User: The target is adenosylcobinamide kinase.

Target sequence: MRRIILITGGARSGKSTYAEKLALSLSPNPVYLATARIWDEEFRKRVIHHQERRGPEWTNIEEDKELSRHSLSGRTVLIDCITLWCTNFFFDLDADTDRSLAAAKAEFDRFTAQDATFIFVTNEIGMGGTSENEIQRKFTDMQGWMNQYVASRADEVILMVSGIATKIKCE

Starting nanobody, numbered sequentially along the chain: QLQLVESGGGLVQAGGSMRLSCAASGTSSYYIMGWHRQAPGKQRELVAKIFSGAARYDDSVKGRFTISRDNTKNTVYLQMNSLKVEDTAVYYCAAYDIADPSLSYWGQGTQVTVSS

A model of the two together, with the target as the first chain:
């Protein structure tokens, strides 16, 4: 049975910890799908350290854009995170908001067509009303619209505030 | 945290060329990378910035300076041609997080001196 859960909140809100605990409560062997690109060896070492900290219950996947190339039917998958995933499209498409959003939506639809439990982590960055940088404003728009797209298709949306989880959509 | 390491400054004659480099390390985030400069007694001002293939320039350097990025090394370059005495300043590499406008990172600066 397909299920989509979106976990959102601000920086340092407890999103990642909550998402990991939720995944482990739903599966003894969840999948951690990391969307960050690895730019240097120092960052690679930190990724390995985090994998080791999470433990052997987790299957780790690194995928920066093409989520749907991974066959995950029957799994519980934690996607960490939509924000970084969106930056990969935005960077590759030269800060073109419309093309980036369209590509991300299409990939989300392909990926979530699988019969799995998906836990997406994202940020609420809609506080960016005063940025003097047009590229930052464009990304804020993309991220906000992608969050709305995911939320509209999610069965649950959970808002994290100061480590406290509040369901803001359930069904 | 993001670390920025600048290189390439020095003394050059007017009409000459110089190339500045800025290497970034320690993050998976994407940044708008750029160069600012501060002449003696003046406020720091933007010179050029780049995100992916999109570059922007201050009007005073348009056509003379070129900003570029090597994504495989996470390094940004400022090629400065047709240098003028007015370009004399300390040049700072800067990085702005595209997802959090309140986060910016700065290098220590490198002196560029253009002599007549």
């Amino acid at each position: 049975m397909r299920r989509i859960i979106l976990i959102t909140g601000g920086a340092r809100s407890g999103k990642s910890t909550y998402a990991e605990k939720l995944a482990l409560s739903l599966s003894p062997n969840p999948v951690y799908l990391a969307t960050a690109r690895i730019w240097d060896e120092e960052f690679r070492k930190r990724v390995i350290h985090h994998q080791e900290r999470r433990g052997p219950e987790w299957t780790n996947i690194e995928e920066d854009k093409e989520l749907s190339r991974h066959s995950l039917s029957g799994r519980t998958v934690l996607i960490d995170c939509i924000t970084l995933w969106c930056t990969n499209f935005f960077f590759d498409l030269d800060a073109d908001t419309d093309r980036s959003l369209a590509a991300a939506k299409a990939e989300f639809d392909r990926f979530t067509a699988q019969d799995a439990t998906f836990i997406f982590v994202t940020n609420e960055i809609g506080m960016g009303g005063t940025s003097e940088n047009e590229i930052q404003r464009k990304f804020t728009d993309m991220q906000g619209w992608m969050n709305q797209y995911v939320a509209s298709r999610a069965d649950e949306v959970i808002l994290m505030v100061s480590g406290i989880a509040t369901k803001i959509k359930c069904e | 945290q993001l670390q920025l390491v600048e290189s390439g400054g020095g003394l050059v004659q007017a009409g000459g060329s110089m190339r500045l480099s800025c290497a970034a390390s320690g993050t998976s985030s994407y940044y708008i990378m750029g160069w600012h400069r501060q002449a003696p007694g003046k406020q720091r001002e933007l010179v050029a910035k780049i995100f992916s293939g999109a570059a922007r320039y201050d009007d005073s350097v348009k056509g003379r300076f070129t900003i570029s990025r090597d994504n495989t090394k996470n390094t940004v370059y400022l090629q400065m041609n047709s240098l003028k005495v007015e370009d004399t300043a300390v040049y700072y590499c800067a990085a702005y997080d595209i997802a959090d406008p309140s986060l910016s990172y700065w290098g220590q600066g490198t002196q560029v001196t253009v002599s007549s």

Advisor: All structures and binding effects described here are computed predictions, not measurements.

User: What does Tyr30Asn in the binder's CDR1 do?

Advisor: Predicted affinity falls sharply. Tyr30 hydrogen-bonds to the target's Arg37 and Asn88 and lies against Trp39, Thr87, Asn88 and Phe91. The mutant cannot be placed reliably, probably because asparagine is too short to cover that surface. The starting design remains the baseline.

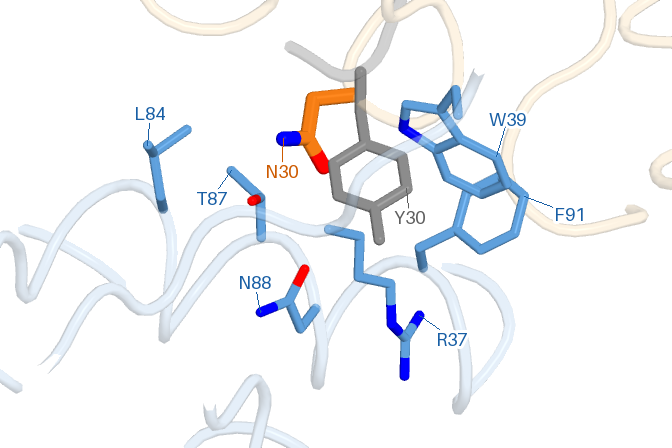
Tyr30Asn overlaid on the baseline pose, with the old side chain gray, the new one orange, and target residues including Arg37, Trp39 and Asn88 blue. Throughout, dashed lines are the polar contacts of just the one model drawn; a bond that most other predictions lack is treated as absent in the text.

User: What about Ser52Trp in CDR2?

Advisor: It is predicted to be very damaging. Ser52 sits against the target's Phe91, hydrogen-bonding to its backbone and to Asp94. With tryptophan no dependable binding pose emerges, suggesting that a bulky ring cannot replace the small hydroxyl.

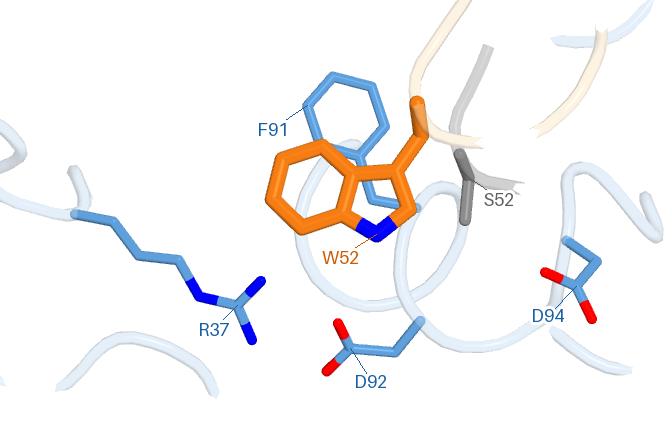
Ser52Trp beside target residues Phe91, Asp92 and Asp94.

User: And Ser52Phe?

Advisor: This mutant also underperforms badly in silico, and its placement is uncertain. Phenylalanine's side chain can make neither of serine's hydrogen bonds and may crowd the target's Phe91.

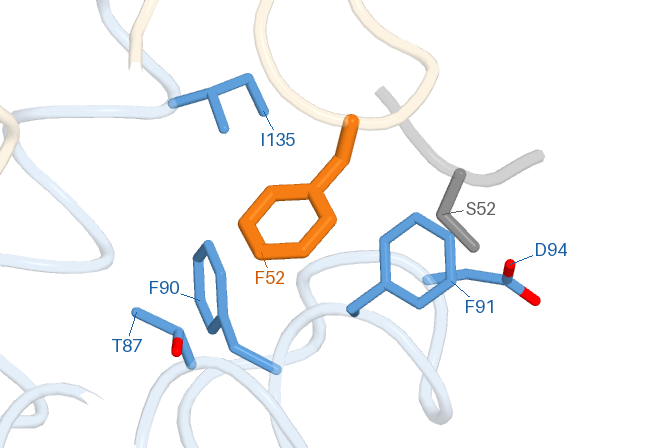
Ser52Phe with the target's Phe90, Phe91 and Asp94.

User: How does Phe51Ile, next door, fare?

Advisor: Computed binding goes down steeply. Phe51 rests on a hydrophobic patch formed by the target's Phe90, Phe91, Ala95 and Ile135. Isoleucine yields no trustworthy complex, so the patch seems to need the ring's reach and flat shape as well as its hydrophobicity.

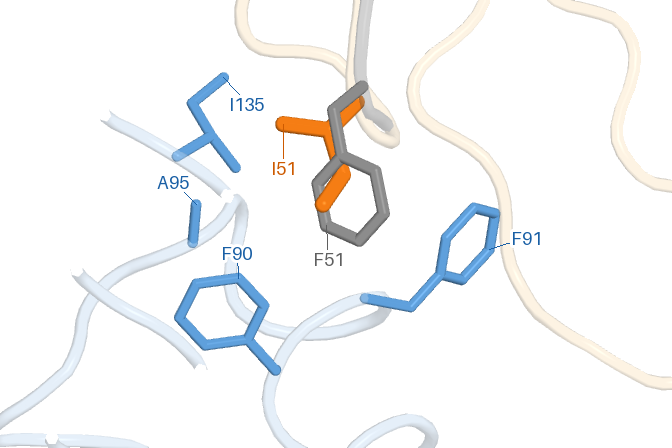
Phe51Ile among target residues Phe90, Phe91, Ala95 and Ile135.

User: What happens with Tyr96Glu in CDR3?

Advisor: Predicted affinity rises, and this mutant becomes the baseline. Tyrosine only grazes the target's Gln136, whereas glutamate accepts a hydrogen bond from Asn133, plausibly a better match for these polar amides. The binder's Lys49 also meets Asn133, and its Ile98 backbone bonds to Gln136.

In exchange, binder Gly26 loses its backbone bonds to target Asp40 and Arg46, binder Asn71 leaves target Phe91, and binder Arg56 nears the like charge of target Lys138.

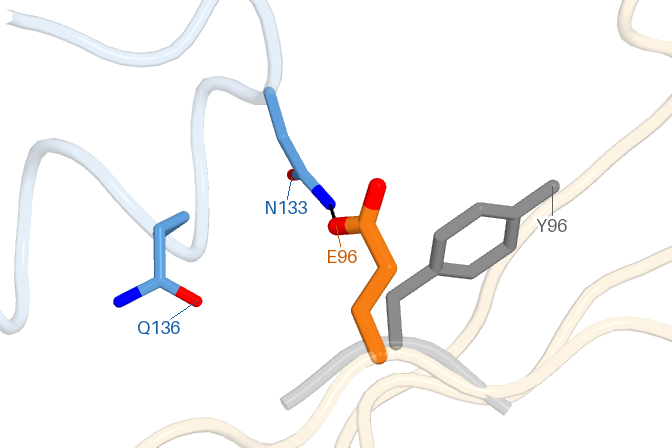
Tyr96Glu with the target's Asn133 and Gln136.

User: What does Gly53Arg in CDR2 do?

Advisor: It outperforms the baseline in silico and is carried forward with Glu96. Glycine offers only a backbone hydrogen bond to the target's Asp94. Arginine keeps that bond and adds packing and a salt bridge to the same acid, the likely source of the gain. Binder Ile32 also picks up contact with target Asn133.

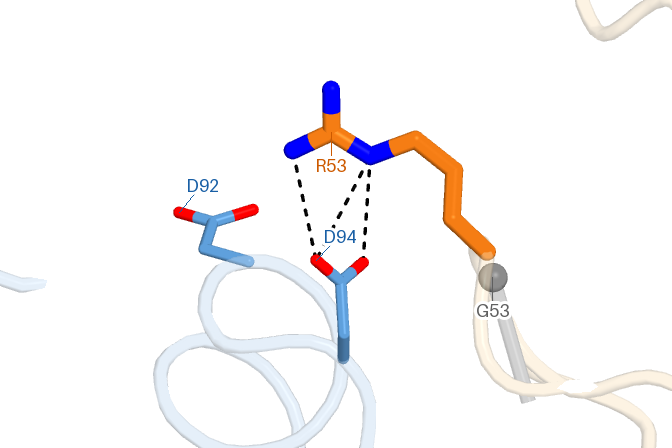
Gly53Arg near target residues Asp92 and Asp94.

User: And Asp97Tyr in CDR3?

Advisor: Computed binding goes up, so Tyr97 joins the baseline. Aspartate merely brushes the target's Gln136, and tyrosine brushes Leu84 and Gln136. More changes in the binder's CDR1: Thr27 and Ser29 settle against target Trp39, and Ser29 against target Phe91. Meanwhile, binder Tyr30 loses a hydrogen bond to the target's Arg37 and its packing with Asn88 and Phe91. These mixed changes do not clearly explain the gain.

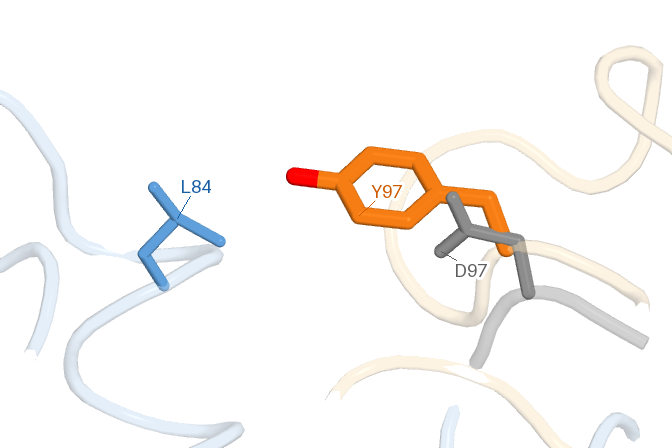
Asp97Tyr beside the target's Leu84.

User: What about Phe51Trp?

Advisor: Predicted affinity falls, and Phe51 stays. Tryptophan retains contact with the target's Phe90, Phe91 and Ile135, reaches Ala95 and hydrogen-bonds to the Phe90 backbone. Binder Ala54 gains contact with target Asp94, while binder Ser29 loses target Phe91. The contacts give no clear reason for the drop, though the larger ring may fit less comfortably.

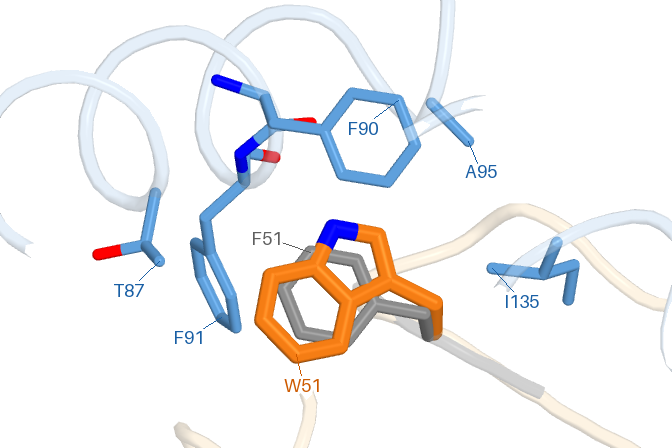
Phe51Trp with target residues Phe90, Phe91, Ala95 and Ile135.

User: How does Ser52Val fare?

Advisor: It underperforms the baseline in silico by a wide margin. Valine still touches the target's Phe91, but the hydrogen bonds to that backbone and to Asp94 are gone. Binder Tyr30 also parts from target Leu84 and binder Arg56 from target Ile135, although the binder's Thr27 backbone gains a bond to target Asp40. Since even this compact replacement does poorly, the missing hydroxyl is a likely common cause for valine, phenylalanine and tryptophan.

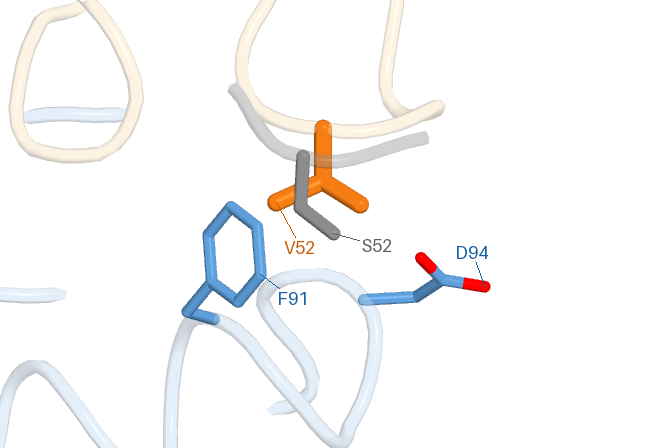
Ser52Val next to the target's Phe91 and Asp94.

User: What does Asp100Leu in CDR3 do?

Advisor: Computed binding goes down, so Asp100 is retained. Aspartate skims the target's Ala11, and leucine skims Gln136. The binder's Thr27 and Tyr97 gain backbone bonds to target Asp40 and Gln136, respectively, but binder Ile98 loses its packing against target Phe90. The cost may therefore be indirect, through the loop's position.

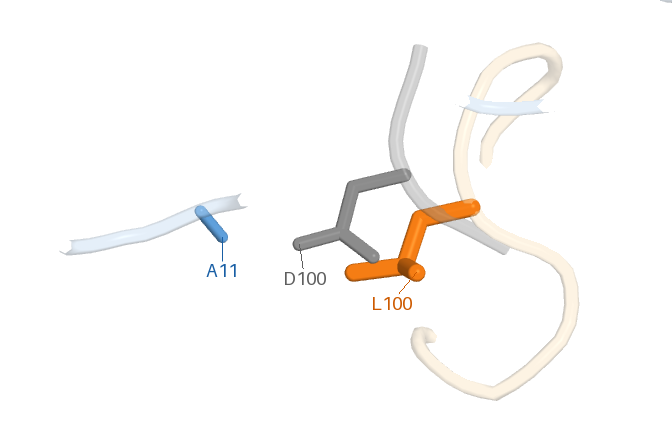
Asp100Leu with target residue Ala11.

User: And Ser29Tyr in CDR1?

Advisor: It is predicted to be tolerated, with no real gain, and the baseline keeps serine. Tyrosine preserves the contacts with the target's Trp39 and Phe91, leans on Arg37, and hydrogen-bonds to Arg37 and Asn88. However, binder Tyr30 gives up its Trp39 contact and its Asn88 bond, so the neighbors appear to compete for the same partners.

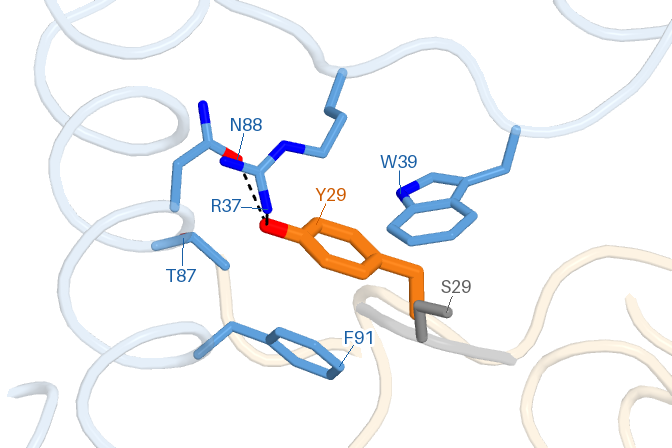
Ser29Tyr among the target's Arg37, Trp39, Asn88 and Phe91.

User: What happens with Arg53Val?

Advisor: This edit is predicted to be damaging, and Arg53 stays. Valine still lies against the target's Asp94 but cannot form the salt bridge, supporting the idea that arginine's charge is what helps.

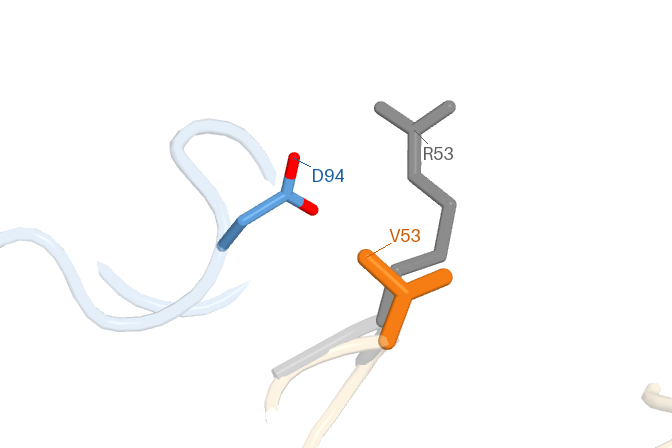
Arg53Val beside target residue Asp94.

User: What about Arg56Leu in CDR2?

Advisor: Predicted affinity holds about level, leaving the baseline as it is. Both side chains contact the target's Glu134 and Ile135. Leucine forfeits the salt bridge to Glu134 but also removes a positive charge near target Lys138, and these effects may cancel.

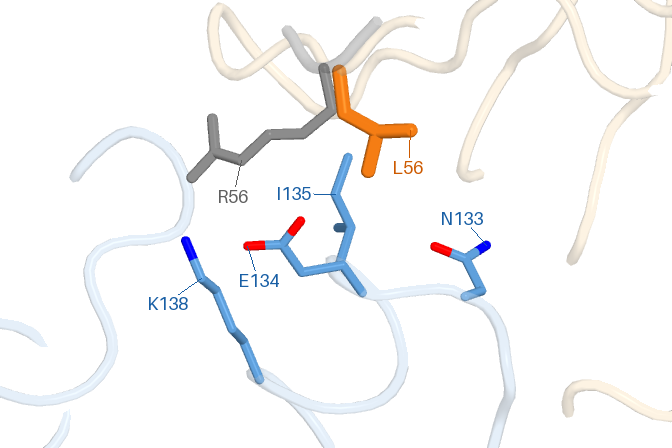
Arg56Leu with the target's Glu134, Ile135 and Lys138.

User: How does Ile98Trp in CDR3 fare?

Advisor: Computed binding goes down heavily, and the baseline keeps Ile98. Isoleucine nestles against the target's Thr87, Phe90 and Phe139 while its backbone bonds to Gln136. No convincing bound arrangement is found with tryptophan, which is probably too large for that space.

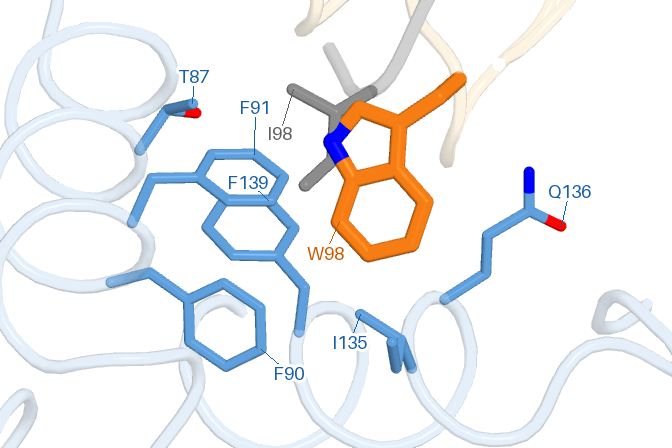
Ile98Trp among target residues Thr87, Phe90, Gln136 and Phe139.

User: And Arg56His?

Advisor: It roughly matches the baseline in silico and is not carried forward. Histidine touches the target's Glu134 and replaces the salt bridge with a hydrogen bond. Contact with target Ile135 disappears, as does the like-charge pairing with Lys138. As with leucine, the salt bridge seems dispensable.

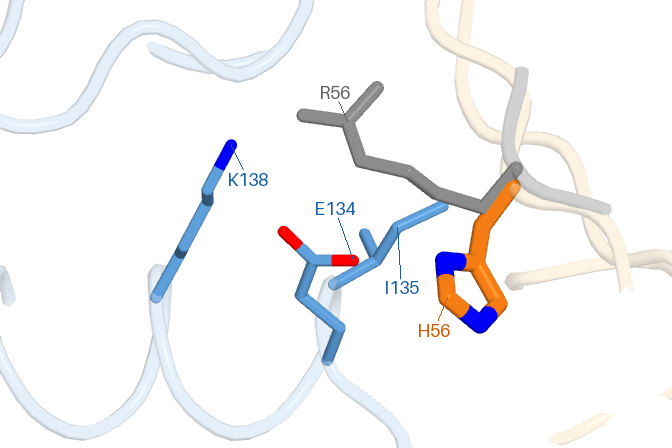
Arg56His near the target's Glu134, Ile135 and Lys138.

User: Which design is best overall?

Advisor: The one combining Gly53Arg, Tyr96Glu and Asp97Tyr, which far outperforms the starting nanobody in silico and has a confidently predicted interface.

Final sequence: QLQLVESGGGLVQAGGSMRLSCAASGTSSYYIMGWHRQAPGKQRELVAKIFSRAARYDDSVKGRFTISRDNTKNTVYLQMNSLKVEDTAVYYCAAEYIADPSLSYWGQGTQVTVSS

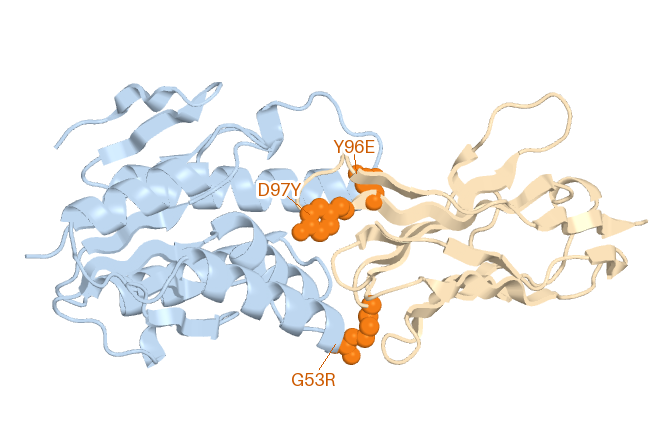
The whole final complex, with the target pale blue, the binder pale orange, and the side chains changed by Gly53Arg, Tyr96Glu and Asp97Tyr as orange spheres.

User: What does this target want from a binder?

Advisor: The predictions favor closely fitted side chains on the target's hydrophobic surface: binder Tyr30 against Trp39 with a hydrogen bond to Asn88, binder Phe51 against Phe90, Phe91 and Ile135, and binder Ile98 against Thr87, Phe90 and Phe139.

Around that core, they favor a small hydroxyl at binder position 52 and a positive charge at 53, both engaging target Asp94, plus glutamate at 96 for target Asn133. Tyrosine at 97 and aspartate at 100 are preferred for less clear reasons, while positions 29 and 56 allow some variety.

They argue against shrinking Tyr30, resizing Phe51, enlarging Ile98, removing the Ser52 hydroxyl or neutralizing Arg53. Extra contacts from a bigger side chain need not raise predicted affinity, particularly when a neighbor loses its own.